Shaping a nanobody against a YCII-related protein

An arginine stands out at the edge of a largely hydrophobic site on the target, a YCII-related domain-containing protein from Edaphobacter sp. 4G125. The binder is a nanobody (VHH) of 116 residues. Every structure below is predicted and every binding outcome is inferred from such predictions; nothing is measured.

Target sequence: MFFFLKLIPPRSSFAADMNPQERDLMQQHVVHIRSYFESGSVLAFGPVLAPEGSFGMAILNVPDLSAAQNILETDPSVVAGLNRFEIYPMHLGGAQGARESS

Starting nanobody: EVKLVESGGGLVQPGGSLRLSCAASGSTSSLYLMGWYRQTPGKQRDLVADITTAGITKYGDSVKGRFTISRDNTKNTVYLQMNSLKPEDTAVYYCYGLGDWLLNYWGQGTQVTVSS

The predicted pose of the binder on its target:
């Protein structure tokens, strides 16, 4: 099944003003999510550049909603109460290789 | 691990110009946002300018019209052209980047001093 993930930082300025404890949690978060990307449970990810503040997104391919929730509920940044998340089931209508424009 | 390396700081007279460069290197994700903050002793870091991979820019109010940010996505390098420099621009300038998982990265800083 496919799921859309939104990772929500604690404040709009978070990327610019993380304190040392918050940055440590974000390093643990990166390790946590990277393992799922390497195993194929995360198909795509990246920041969304919203005017009110950037947030994280990912596309998950996991067996069910419980598997999707477990990925985020065991994320050190979520466990510590730093980041929140939203998960929505989705249909993947298609995907192509990424193109970057300069 | 991403590493940010700044260059181009120095001493300049009021009204002069400097160009800062910052190169990102490492085996990790691309930096979707790169830019510059500056800090004077005893104060918090203030945004100078930033730029996205798409070329969307943001400037601090005190530098708008005098400073220009640009980036070369193929080299993961950001540039800051600083014109019409004033004594108030004296600060340590830090390169800043934001990675794919919202993890931030900072350079070690380069001193810019504007004085006659």

Residues are numbered sequentially along each chain, with no antibody numbering scheme. The arginine is target R23, on a helix that also carries M26, Q27, V30 and I33. Nearby lie target A15 and A16, and strands bearing F45, P47 and F55. The nanobody meets this surface mainly through CDR3: W101, L102 and L103 lie against the helix and strands, while N104 hydrogen-bonds to the target. Each mutant is built on the running best, initially the starting nanobody, and its mutations are carried forward only if predicted binding improves.

Mutant 1 is Y32→L + L102→V. Binder Y32, in CDR1, rests on target P47, and binder L102 touches target P47, S54 and F55. With the pair introduced, predicted affinity falls. The mutant cannot be placed reliably on the target, so its contacts are unknown. Shrinking two side chains around the same proline may remove too much packing, but neither mutation can be blamed alone.

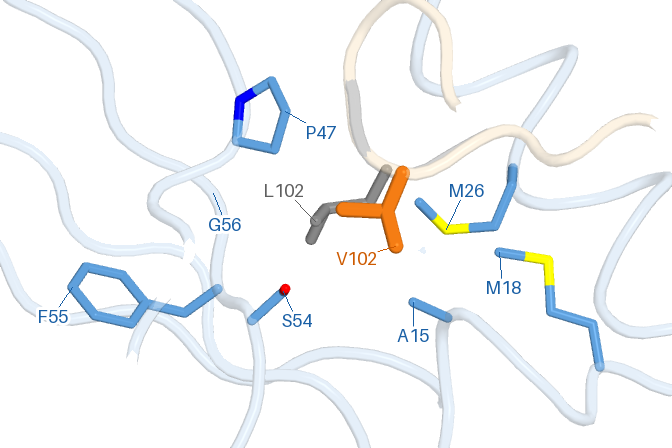
Binder L102→V near target P47, S54 and F55, with the old side chain gray, the new one orange and target residues blue. The close-ups each come from a single predicted structure, whose polar contacts are dashed; only those that persist from model to model count as bonds in the text.

Mutant 2 is G99→I + L102→F, both in CDR3. Binder G99 only grazes target P47, while L102 lies against target P47, S54 and F55. It would seem from the prediction that the pair leaves affinity lower. No dependable binding arrangement emerges. A branched side chain in place of glycine could strain the loop, though this mutant cannot separate the two effects.

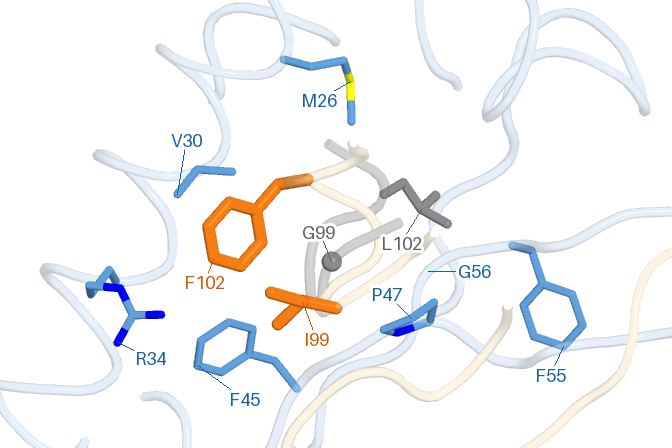
Binder G99→I + L102→F with target M26, F45, P47 and F55.

Mutant 3 makes L102→F alone, replacing the leucine that touches target P47, S54 and F55. The mutation leaves predicted affinity about as it is and is not kept. The ring retains those contacts and adds target P9, F14 and A15, so broader contact does not guarantee a gain. The result also suggests that the loss in mutant 2 involves G99→I.

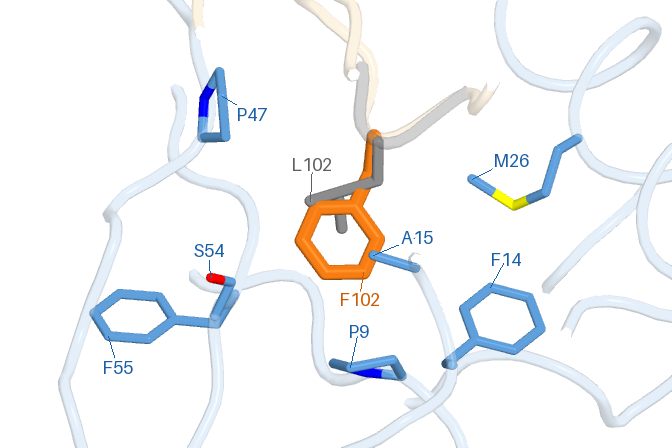
Binder L102→F among target P9, F14, A15, P47, S54 and F55.

Mutant 4 is L103→W. The binder's leucine lies along the target helix, against R23, M26, Q27 and V30. The prediction classes this mutant as affinity-reducing. Its position on the target is uncertain, and a plausible reading is that the indole is too bulky for the space between these helical side chains.

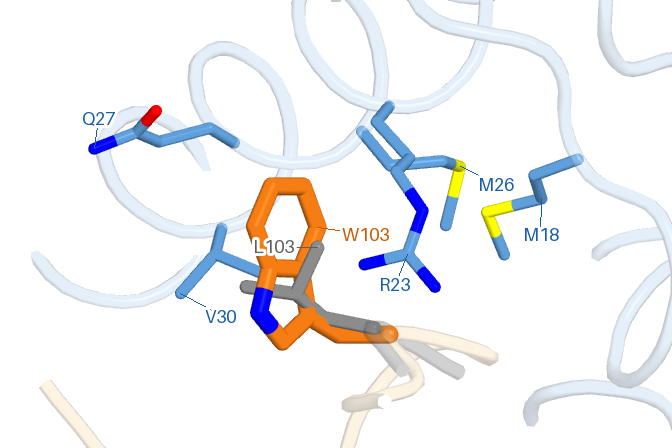
Binder L103→W beside target R23, M26, Q27 and V30.

Mutant 5 is Y96→F + G99→S. Binder Y96, at the base of CDR3, touches target A15 and A16 and hydrogen-bonds to the A15 backbone; binder G99 skims target P47. The pair yields a binder predicted to grip the target more firmly, and it becomes the running best. F96 loses the hydrogen bond but still covers both alanines, and S99 remains marginal. Elsewhere, binder W101 trades target H29 for R34 and binder W106 gains target A16, while binder D100 and L102 ease away from target F45 and S54, respectively. The loop appears to settle differently, and either mutation could be responsible.

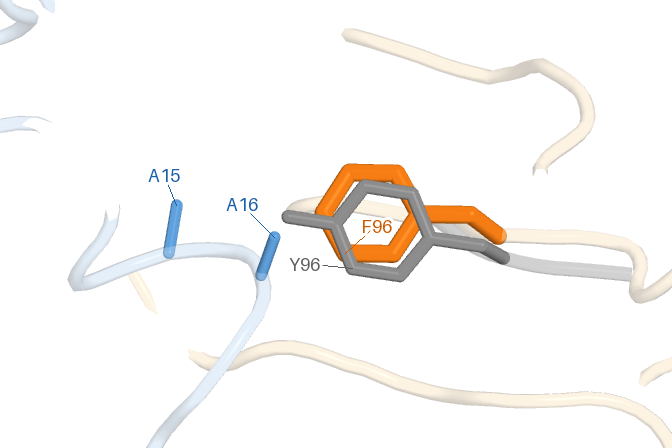
Binder Y96→F against target A15 and A16.

Mutant 6 is F96→Y + S99→A. Binder F96 covers target A15 and A16, and S99 just reaches target P47. Once these mutations are made, the modelled interaction is severely undermined. Y96 hydrogen-bonds to the backbone of both alanines, while A99 has no persistent contact. Binder W101 leaves target V30 and R34 for L7, H29 and G56. This displacement may cost more than the hydrogen bonds return, although it cannot be assigned to one mutation.

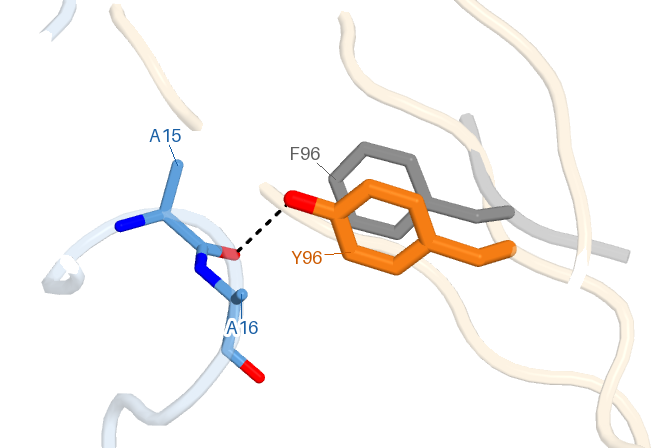
Binder F96→Y against target A15 and A16.

Mutant 7 is F96→Y + N104→E. Binder F96 sits on target A15 and A16. Binder N104 touches target M18, hydrogen-bonds to the backbone of target A15, and engages target R23 through both side chain and backbone. With the pair introduced, predicted affinity falls sharply. No trustworthy complex is obtained. Glutamate is longer than asparagine and lacks its amide donor, which may break this network, but the tyrosine could also contribute.

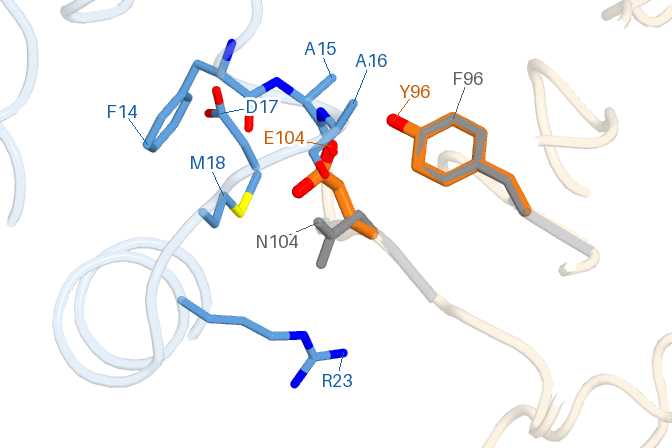
Binder F96→Y + N104→E, overlaid on the earlier design's pose, with target A15, A16, M18 and R23.

Mutant 8 is L103→K, at a leucine that now touches target R23, M26 and Q27. It would seem that the mutation leaves computed affinity far lower. The nanobody finds no well-defined placement. Lysine probably fits poorly because it replaces a compact hydrophobic group with a positive charge close to the target's arginine.

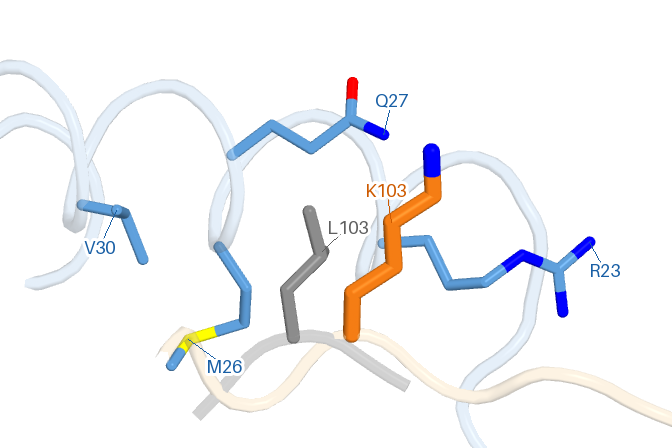
Binder L103→K beside target R23, M26, Q27 and V30.

Mutant 9 makes L102→F again, now alongside F96 and S99. In this background the leucine packs only against target P47. The mutation improves predicted affinity and joins the running best. F102 touches target F14, A15, M26, P47 and S54, spanning the helical and strand sides of the site. Since the same mutation is neutral in mutant 3, the resettled loop may leave a gap that the ring fills. The value of a mutation can depend on its neighbours.

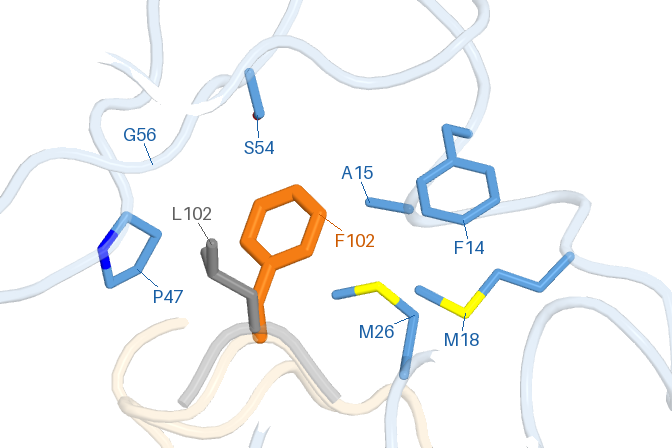
Binder L102→F among target F14, A15, M26, P47 and S54.

Mutant 10 is Y32→T. The CDR1 tyrosine now rests on target P47 and L49. The prediction classes this mutant as affinity-enhancing, and it becomes the running best. T32 touches the same two residues, so the contacts do not explain the gain. Perhaps the smaller side chain sits more easily beside CDR3.

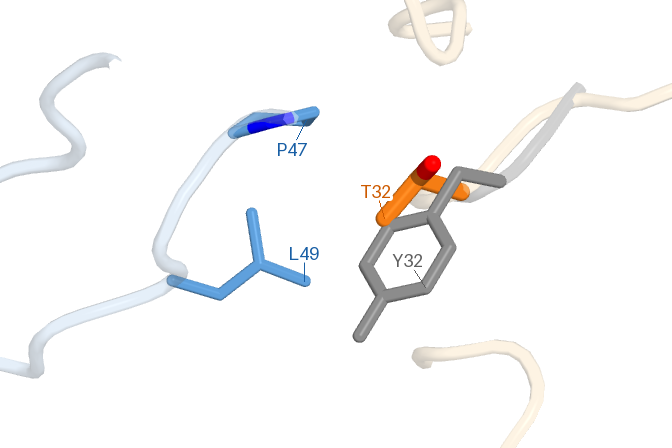
Binder Y32→T next to target P47 and L49.

Mutant 11 is N104→T + Y105→R. Binder N104 hydrogen-bonds to target A15 and R23 and touches M18, while binder Y105 only brushes R23. The pair yields a binder expected to grip much less firmly than the running best. Its contacts cannot be assigned with confidence. Threonine may be too short to reproduce the amide's bonds, and the new arginine may repel the target's; either could account for the loss.

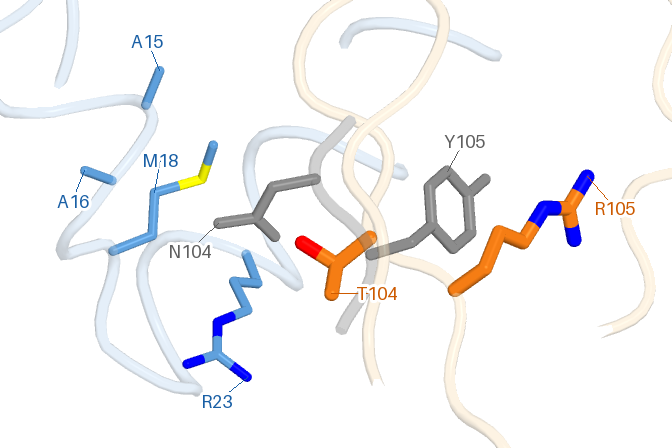
Binder N104→T + Y105→R with target A15, M18 and R23.

Mutant 12 is N104→W, which alters only the asparagine lying among target A15, M18 and R23. Once it is made, the predicted interaction is greatly weakened. No convincing bound structure results. This single mutation shows that the position matters in its own right, presumably because a large indole can neither fit here nor bridge the target's backbone and arginine.

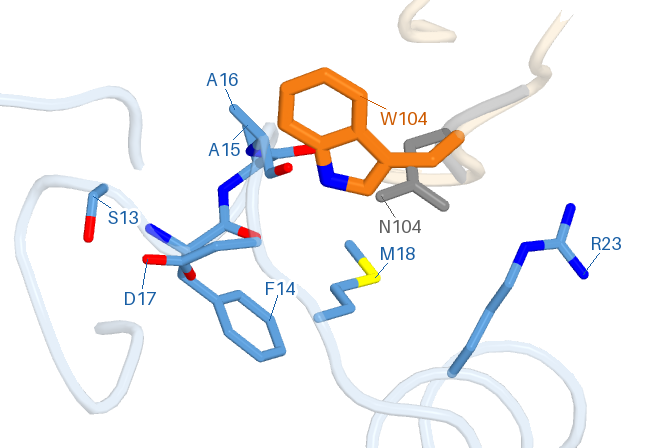
Binder N104→W, overlaid on the earlier design's pose, with target F14, A15, M18 and R23.

Mutant 13 repeats L103→W on the present running best, where the leucine touches target R23, M26, Q27 and V30. With tryptophan introduced, predicted affinity drops steeply. As in mutant 4, the binding geometry is unresolved. The intervening mutations have apparently made no room for so large a ring against the helix.

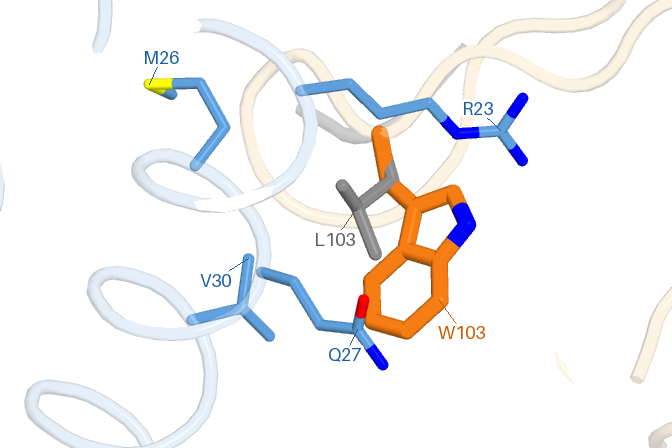
Binder L103→W along target R23, M26, Q27 and V30.

Mutant 14 is N104→D, exchanging a carboxylate for the amide that bonds to target A15 and R23 beside M18. It would seem that this leaves predicted affinity much lower. The complex can no longer be modelled with confidence. Aspartate has nearly the shape of asparagine and a charge complementary to arginine, but its side chain cannot donate a hydrogen bond. Donation to the backbone of target A15 is therefore a likely part of the asparagine's role.

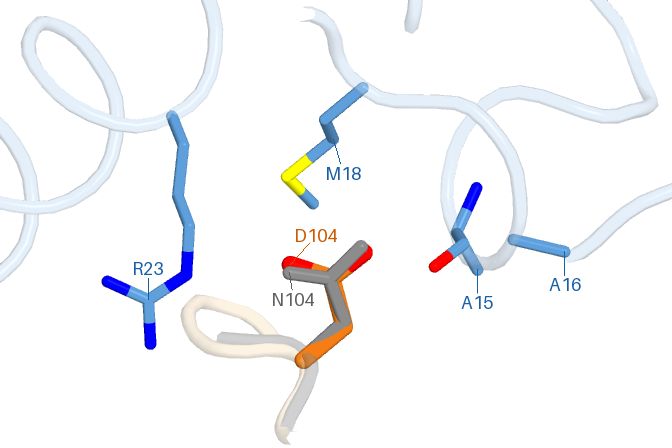
Binder N104→D, overlaid on the earlier design's pose, with target A15, M18 and R23.

Mutant 15 is L98→A + L103→V. Binder L98 touches target A15, and L103 lies on target R23, M26, Q27 and V30. The pair weakens predicted affinity severely. No reliable docking is found. Both mutations shorten hydrophobic side chains and probably leave gaps at the interface, though their shares of the loss are unknown.

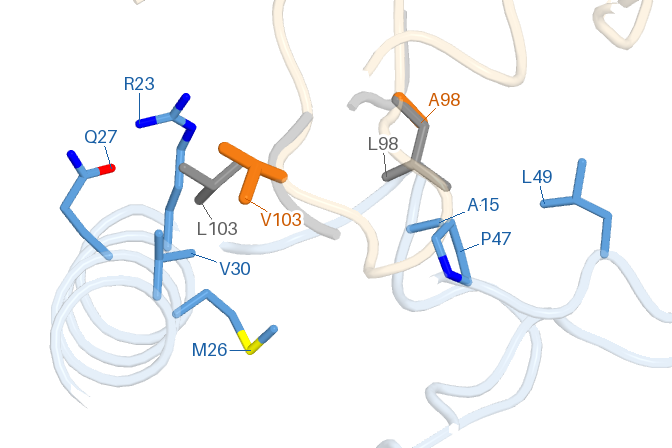
Binder L98→A + L103→V, overlaid on the earlier design's pose, with target A15, R23, M26 and V30.

Mutant 16 is F96→W + L103→Y. Binder F96 covers target A15 and A16, while L103 meets target R23, M26, Q27 and V30. The computed classification is affinity-reducing. W96 hydrogen-bonds to the backbone of target A15 but loses A16, and Y103 hydrogen-bonds to target R23 but loses V30. Each larger ring thus trades a nonpolar contact for a polar one, and together the trades appear unfavorable.

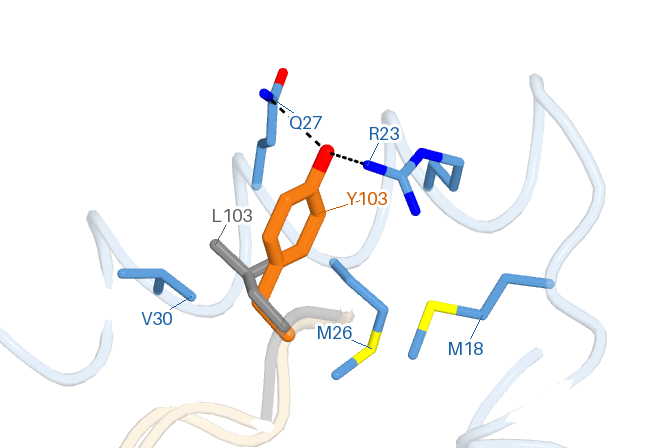
Binder L103→Y beside target R23, M26, Q27 and V30.

Mutant 17 is L103→I, substituting an isomer for the leucine on target R23, M26, Q27 and V30. It yields a binder predicted to grip about as firmly as the running best, so leucine stays. I103 keeps target M26, Q27 and V30 while giving up R23. Aliphatic character and size seem to matter more here than the exact branching.

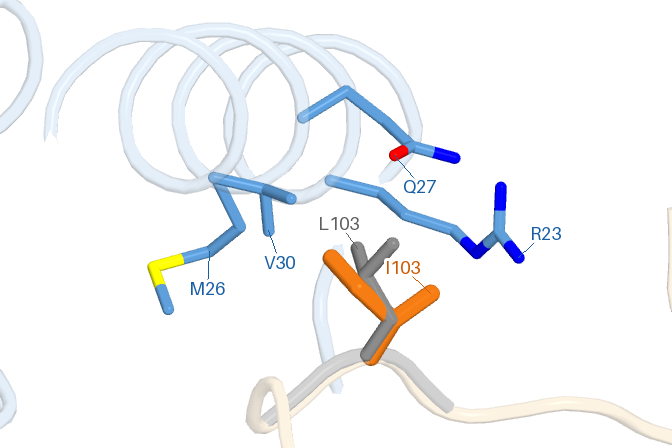
Binder L103→I along target R23, M26, Q27 and V30.

Mutant 18 is S99→R, at a serine that makes only glancing contact with target P47. Once it is made, the modelled interaction is badly undermined. The mutant has no clear position on the target. So slight an original contact hardly explains the loss; more likely a long, charged side chain crowds the interface or distorts CDR3.

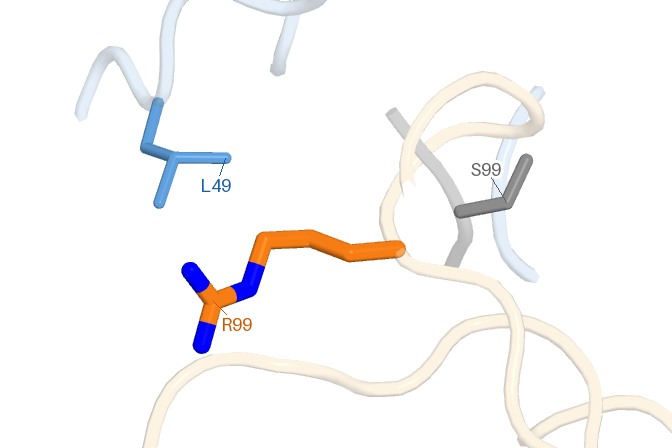
Binder S99→R near target L49.

Mutant 19 is D100→R + Y105→N. Binder D100 skirts target F45, G46 and P47, and binder Y105 lightly meets target R23. With the pair introduced, predicted affinity falls. R100 packs against target F45, and N105 stays at the fringe of R23. These contacts offer no clear cause, although either mutation might alter the loop's preferred shape.

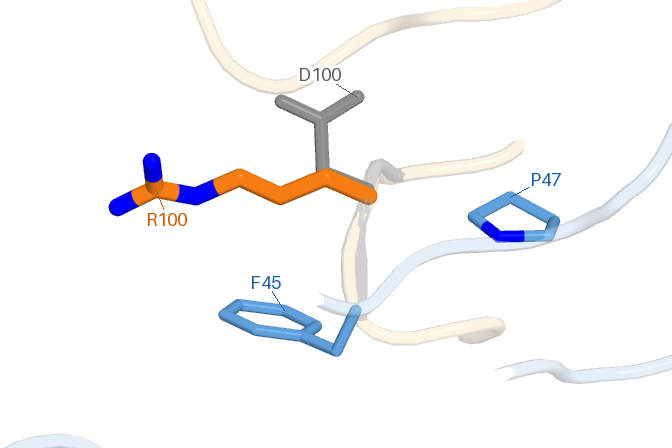
Binder D100→R next to target F45 and P47.

The best design overall is mutant 10, which carries Y32→T + Y96→F + G99→S + L102→F. It is predicted to bind far better than the starting nanobody, and its interface is modelled with confidence.

Final nanobody: EVKLVESGGGLVQPGGSLRLSCAASGSTSSLTLMGWYRQTPGKQRDLVADITTAGITKYGDSVKGRFTISRDNTKNTVYLQMNSLKPEDTAVYYCFGLSDWFLNYWGQGTQVTVSS

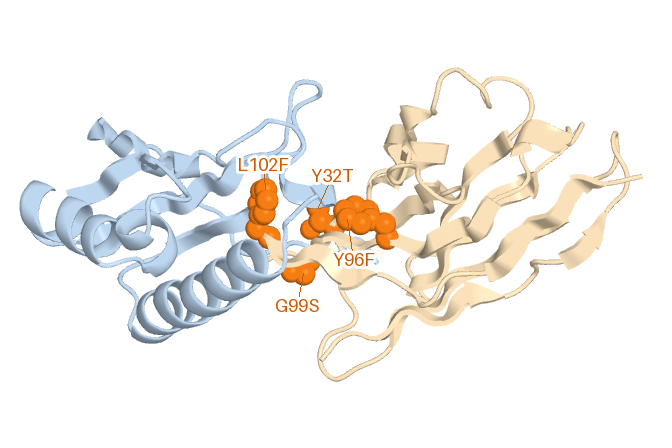
The whole final complex, with the target pale blue, the binder pale orange and the side chains that differ from the start as orange spheres.

The predictions favor a binder whose CDR3 presents three hydrophobic side chains followed by a small amide. W101 lies on target V30, I33, R34 and F45, though it is never itself mutated. Position 102 favors phenylalanine once F96 and S99 are present, reaching from target F14, A15, M18 and M26 across to P47, S54 and F55. Position 103 favors leucine or isoleucine against the helix. Position 104 favors asparagine, which links the backbone of target A15 to R23.

Around this core, the predictions favor threonine at binder position 32, over target P47 and L49, and the combination of phenylalanine at 96 with serine at 99. Binder L98 covers target A15, binder Y37 and W106 meet target A16, binder T52 touches target L49, and binder E1 forms a salt bridge with target R23, although none of these is tested alone. The predictions argue against large rings or lysine at 103, bulky residues at 99, and replacing the amide at 104, even with an acid that seems to match the arginine. They also give no reason to sacrifice close nonpolar packing for an extra hydrogen bond.